A phenylalanine sits in a loop of archaemetzincin from unclassified Candidatus Bathyarchaeota, with arginines and tyrosines nearby. This patch is the target for a 124-residue nanobody. Structures and outcomes alike are computed, so the effect of each replacement is a prediction, never a measurement.

Target: MIVSVVPVGKVEESILKCVGEALSSAFPRTSYTILGEEVPIPRRAYNPFRRQYRAGLILTRILEVAEALGVDRALGVLDVDIYAPRMNFIFGEAQCPGRAALISLYRLRPEFYGFPRDMRLLKERAVKEAIHEIGHTLGLGHCSNPKCVMAFSLHIGMTDRKHPKFCEACRLEVEKRIREVP

Starting nanobody: QVQLVESGGGLVQAGGSLKVSCAASGRSISDDYLAWFRQAPGKEREFVSGIDWDGDTEYADSVKGRFTISRDNTKNTVSLQMDSLKPEDTAVYYCAAFNPETAEDLFSEESWYWGQGTQVTVSS

The predicted pose of the binder on its target:
Amino acid sequence: MIVSVVPVGKVEESILKCVGEALSSAFPRTSYTILGEEVPIPRRAYNPFRRQYRAGLILTRILEVAEALGVDRALGVLDVDIYAPRMNFIFGEAQCPGRAALISLYRLRPEFYGFPRDMRLLKERAVKEAIHEIGHTLGLGHCSNPKCVMAFSLHIGMTDRKHPKFCEACRLEVEKRIREVP
Amino acid sequence: QVQLVESGGGLVQAGGSLKVSCAASGRSISDDYLAWFRQAPGKEREFVSGIDWDGDTEYADSVKGRFTISRDNTKNTVSLQMDSLKPEDTAVYYCAAFNPETAEDLFSEESWYWGQGTQVTVSS
Repeated sequence: MIVSVVPVGKVEESILKCVGEALSSAFPRTSYTILGEEVPIPRRAYNPFRRQYRAGLILTRILEVAEALGVDRALGVLDVDIYAPRMNFIFGEAQCPGRAALISLYRLRPEFYGFPRDMRLLKERAVKEAIHEIGHTLGLGHCSNPKCVMAFSLHIGMTDRKHPKFCEACRLEVEKRIREVP
Repeated sequence: QVQLVESGGGLVQAGGSLKVSCAASGRSISDDYLAWFRQAPGKEREFVSGIDWDGDTEYADSVKGRFTISRDNTKNTVSLQMDSLKPEDTAVYYCAAFNPETAEDLFSEESWYWGQGTQVTVSS
């Protein structure tokens, strides 16, 4: 499986690399590339009532990038606040199953919660959310084990408590689904 | 580039209902975010309700459950059904449209198109 890590808007290169390396480690027979050119955030996605970006419209752009590159998956990495309908915010979104996923660093940053900048913590959080969303692209749902990377994170504390690893059941499902990637 | 004209304002007793409508001309608003704002005398203009191009809605807490925003792209209109009206709903109601593709500044109210407003008066 080939995953393109796609900067959508301006995103620090060290985070893109950290995420890509973690994806190749977490998923069997998986390699990554980093798109060298920034993809603009679609202006249509901006909701002026919320001052947030609608993730579904950005996800559509990322699918177009995956198709243009001919990669099995594309993971968009953003640094703007995102939402989905009926939710106040989200950390990420993915097709389930599909070829496109995204994560947002905006609410993963310790600064958002009033803490000092911490790149190590940001990268740890980004890795967990990236693995989670790529897991969705393979067709995995949310896991009831709160330590599994596929557990749903309602808030950042749940992300911090889960591991960047699949539980045994989810790991076996990933192995099965990866064999089905052409 | 778009002109917005509100209608349907008037005098209504508390507990009553009223529907205001906004007709757009000059271009299609089917791709716009559409909103209703209101301004009472001596107060700042405040958000009431919004609807995106996909029909997803937002409401101010003060009007949730009483007001319903809707759009009709074939008529190029946006409407606000106001039920269970209260005296504190008395204001000039403004229609607004925002197209993020054509907006010069995504974050400025100057990028919005505004109607002239319609007066809604709720008597006690």

Residues are numbered sequentially along each chain, not by an antibody scheme. Each trial begins from the best design so far, called the parent sequence.

The binder's W53, in CDR2, rests against target R44 and L57. If built, would the W53Y variant outdo the parent sequence? Most likely, yes, by prediction, and it is kept. The tyrosine still lies against R44 and adds a hydrogen bond to its backbone. A smaller ring with a hydroxyl probably suits this partly polar spot.

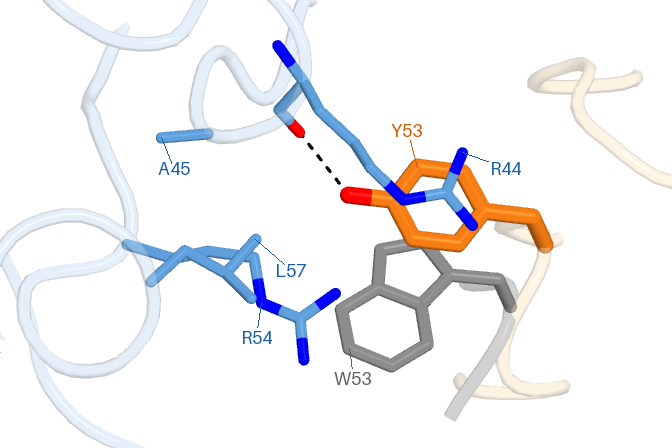
W53Y beside target R44, A45, R54 and L57, with the old side chain gray, the new one orange and target residues blue. Here and below, any dashes link polar atoms that lie close in one sampled model; the text goes by what most predictions agree on, which may be fewer bonds.

Also in CDR2, D52 forms a salt bridge with target R54. How does D52E alter recognition? Predicted recognition is unchanged, so the parent sequence stands. The longer acid keeps the bridge, hydrogen-bonds to target N47 and reaches F49. However, binder Y53 loses its backbone bond, which may cancel the gain.

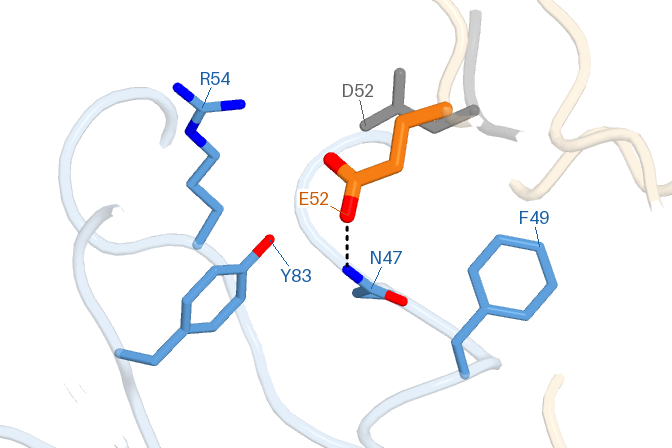
D52E with target N47, F49, R54 and Y83.

CDR3's E104 only grazes target R43. With E104Q, does the binder hold on any differently? Not really, as modelled, and the replacement is dropped. Glutamine is just as peripheral, so the charge here seems to matter little.

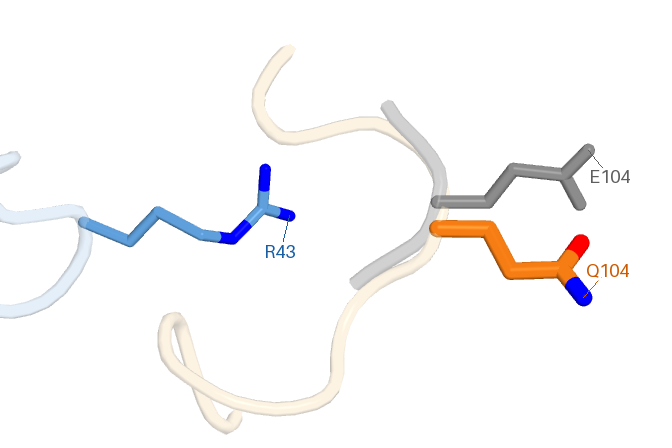
E104Q near target R43.

CDR1's D31 brushes target R44, and CDR2's G50 brushes target F49. Do D31Y and G50I together help or hurt? They hurt the predicted binding badly and are discarded. The tyrosine settles against R44, but the isoleucine hardly meets the target, and binder Y33, A35 and E58 all lose contact with F49. Added bulk may disturb that ring's seat, though neither replacement can be blamed separately.

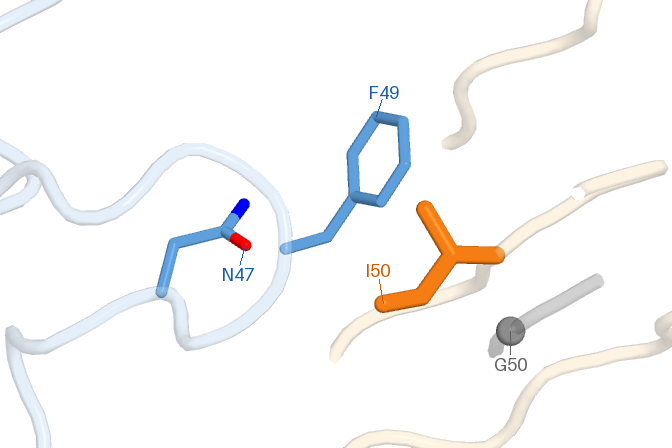
G50I with target N47 and F49.

In the parent sequence, CDR2's E58 leans on target F49. Would E58D tighten or loosen the grip? It is predicted to tighten it and is carried forward. The shorter acid lies against target R50, while the binder's framework F37 now reaches F49. Binder Y33 also trades its backbone bond with target Y46 for one with A45. Withdrawing a charge from the aromatic ring plausibly lets it sit better among nonpolar neighbours.

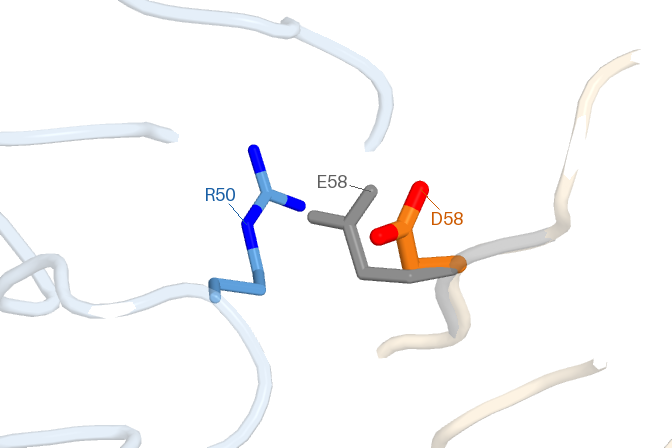
E58D with target R50, the old binder laid onto the new pose.

A97, at the base of CDR3, makes only glancing contact with target F49. Does binding drop with A97V? Yes, predicted binding drops sharply, and alanine stays. The valine finds no lasting contact, the pose shifts, and binder Y33 loses its bonds to the backbone of target R44 and A45. There may be no room for a branched side chain here.

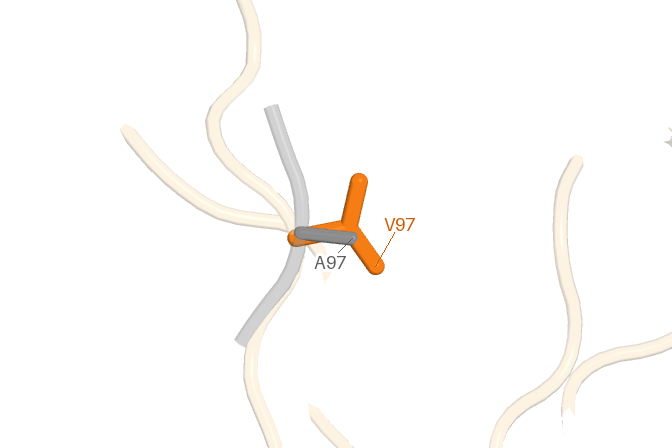
A97V, the old binder laid onto the new pose, with no target residue close enough to draw.

Next along CDR3, F98 presses on target P48 and F49. Would an F98I variant beat the parent sequence? Probably not: it is predicted to fall far short and is set aside. Isoleucine scarcely reaches P48, and the salt bridge from binder E109 to target R51 disappears. A flat aromatic face likely covers the proline in a way that a branched chain cannot.

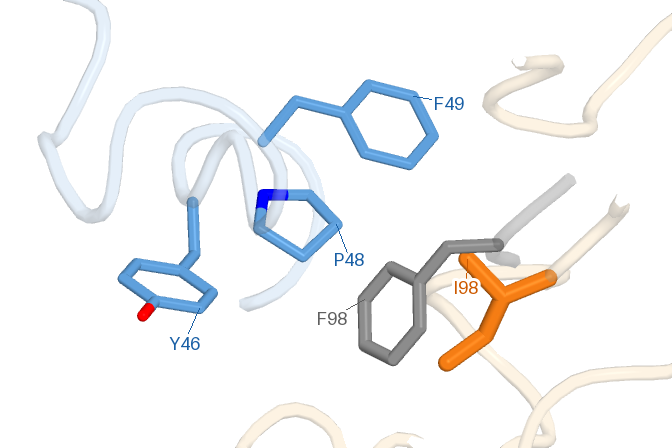
F98I with target Y46, P48 and F49.

CDR1's Y33 hydrogen-bonds to the backbone of target R44 and A45 and lies along Y46 through F49, while binder D52 pairs with target R54. How do Y33A and D52E together alter recognition? Predicted recognition worsens greatly, and the pair is rejected. Alanine retains only F49, and the glutamate bonds to target N47 without the R54 bridge. Since D52E alone was neutral earlier, losing the tyrosine is the likelier cause, though this trial does not isolate it.

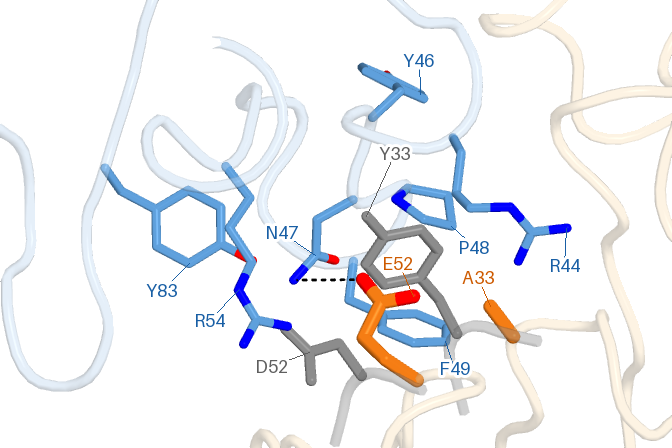
Y33A and D52E with target R44, Y46, N47, P48, F49, R54 and Y83.

The binder's D52 still bridges to target R54, and CDR3's A96 touches target F49. With D52E and A96V, does the binder hold on differently? Yes, it is predicted to hold on better, and both enter the parent sequence. The glutamate keeps the bridge and hydrogen-bonds to target N47 and Y83, while valine offers F49 more nonpolar surface. Either could contribute.

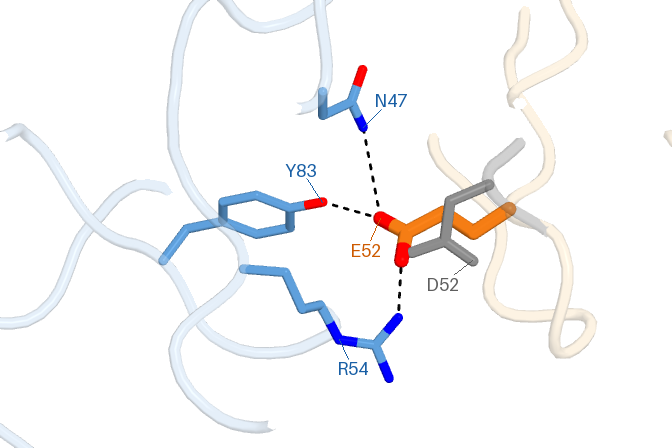
D52E with target N47, R54 and Y83.

Binder V96 now sits against target F49. Does reversing it with V96A, while keeping E52, help or hurt? It hurts the predicted binding, so valine stays. Alanine has no stable contact with the target, and binder A35 also parts from F49. This isolates a contribution from the valine, which probably fills space beside the ring.

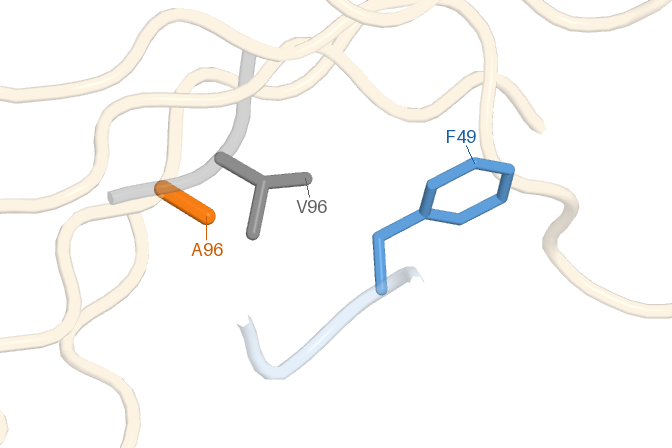
V96A with target F49.

CDR2's D56 pairs with target R54 and touches P85. Would D56E tighten or loosen the grip? Neither, according to the prediction, and aspartate remains. Glutamate lies against R54 and P85 but moves its salt bridge to target R86, apparently an even trade between arginines.

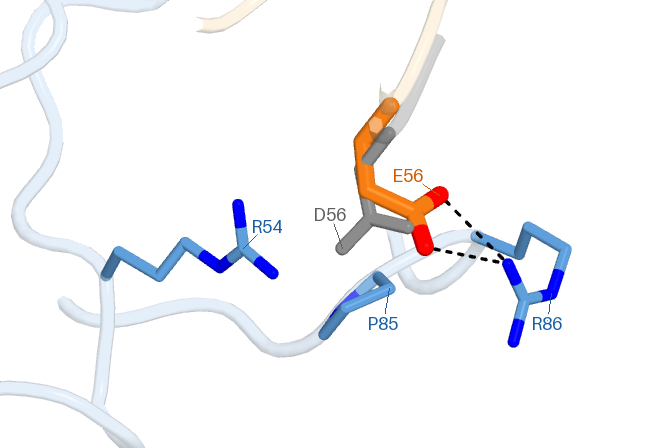
D56E with target R54, P85 and R86.

Binder Y33 still spans target R44 through F49, and CDR3's E101 hydrogen-bonds to the backbone of R44. Does binding drop with Y33I and E101D? No, predicted binding holds steady, and the parent sequence is retained. Isoleucine gives up the backbone bonds but packs against target N47 and F49, while the aspartate forms a salt bridge with R44. Nonpolar bulk may partly replace the tyrosine, with the new bridge perhaps making up the rest.

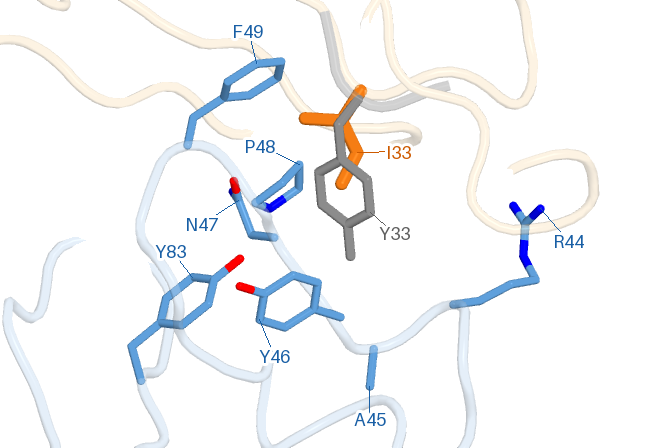
Y33I with target R44, A45, Y46, N47, P48, F49 and Y83.

Consider that same binder tyrosine, with its backbone bonds and broad packing. Would Y33N alone improve on the parent sequence? Probably not: it is predicted to fall short and is left out. Asparagine merely skims target Y46 through F49, and binder E52 loses its bond to N47. A small polar group seems unable to supply the packing that tyrosine or isoleucine provides.

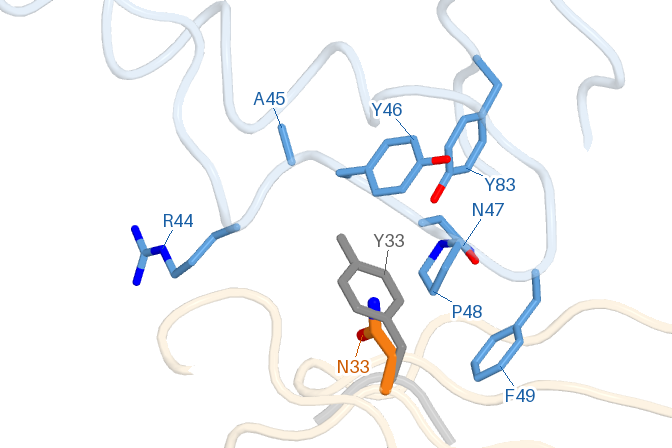
Y33N with target R44, A45, Y46, N47, P48, F49 and Y83.

Binder F98 now rests on target P48. How does F98D alter recognition? Predicted recognition worsens greatly, and phenylalanine stays. The variant yields no reliable pose, so its contacts cannot be read. Losing the ring and placing a charge beside proline is a plausible cause, consistent with F98I.

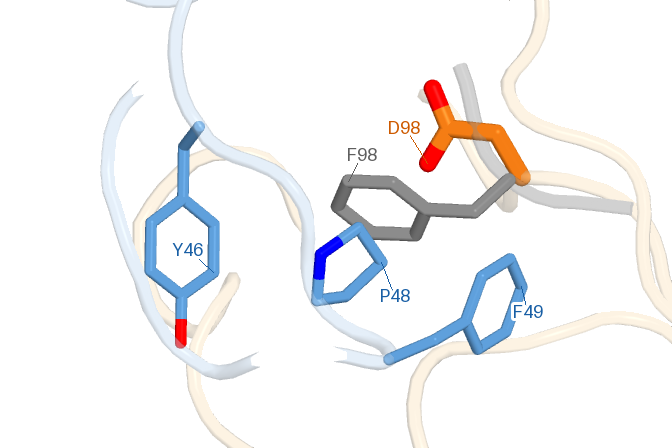
F98D with target Y46, P48 and F49, the variant laid onto the earlier design's pose.

CDR3's F107 lies against target Y46. With F107Y, does the binder hold on any differently? Not really, in the prediction, so it is not adopted. The ring keeps Y46 and adds packing and a hydrogen bond with the target's Y53. These contacts do not explain the lack of gain.

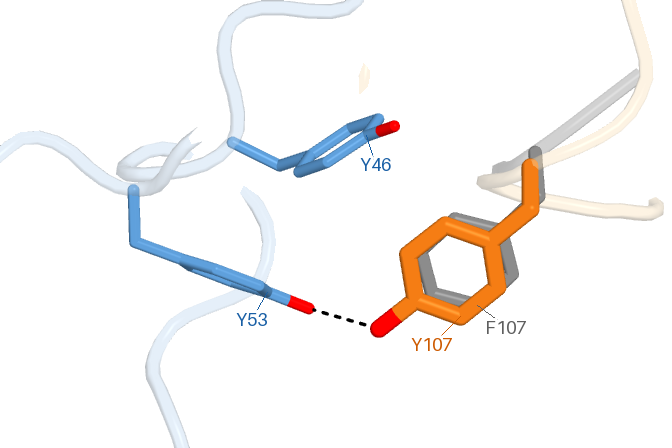
F107Y with target Y46 and Y53.

The best design overall carries D52E, W53Y, E58D and A96V. It is predicted to bind far better than the starting nanobody, with a confidently modelled interface.

Final nanobody: QVQLVESGGGLVQAGGSLKVSCAASGRSISDDYLAWFRQAPGKEREFVSGIEYDGDTDYADSVKGRFTISRDNTKNTVSLQMDSLKPEDTAVYYCVAFNPETAEDLFSEESWYWGQGTQVTVSS

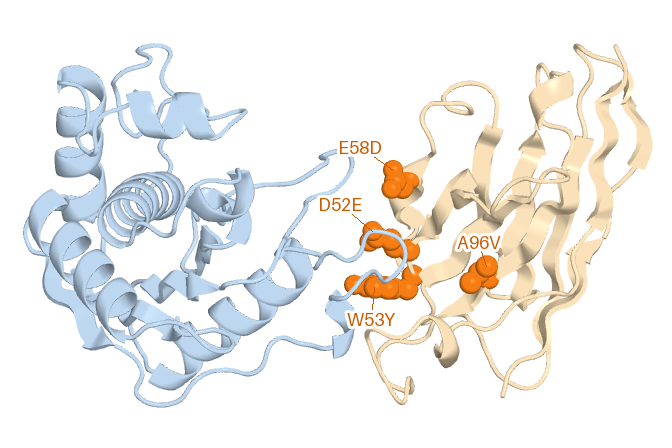
The final complex, with the target pale blue, the binder pale orange and side chains that differ from the start as orange spheres.

For this target, the predictions favor a fitted nonpolar seat for its P48 and F49, built from binder Y33, A35, F37, F47, V96, F98 and W112. Binder position 98 wants its aromatic ring and 96 prefers valine to alanine. Position 33 does well with tyrosine, although isoleucine serves when paired with D101. Tyrosine is preferred to tryptophan at binder position 53, beside target R44, and either phenylalanine or tyrosine at 107 can cover target Y46.

Around this core, the predictions favor acids facing the target's arginines: binder E52, D54 and D56 toward R54, and the short D58 toward R50. They argue against small or charged substitutes for the aromatics at binder positions 33 and 98, against valine at 97, and against adding bulk at 31 and 50 together.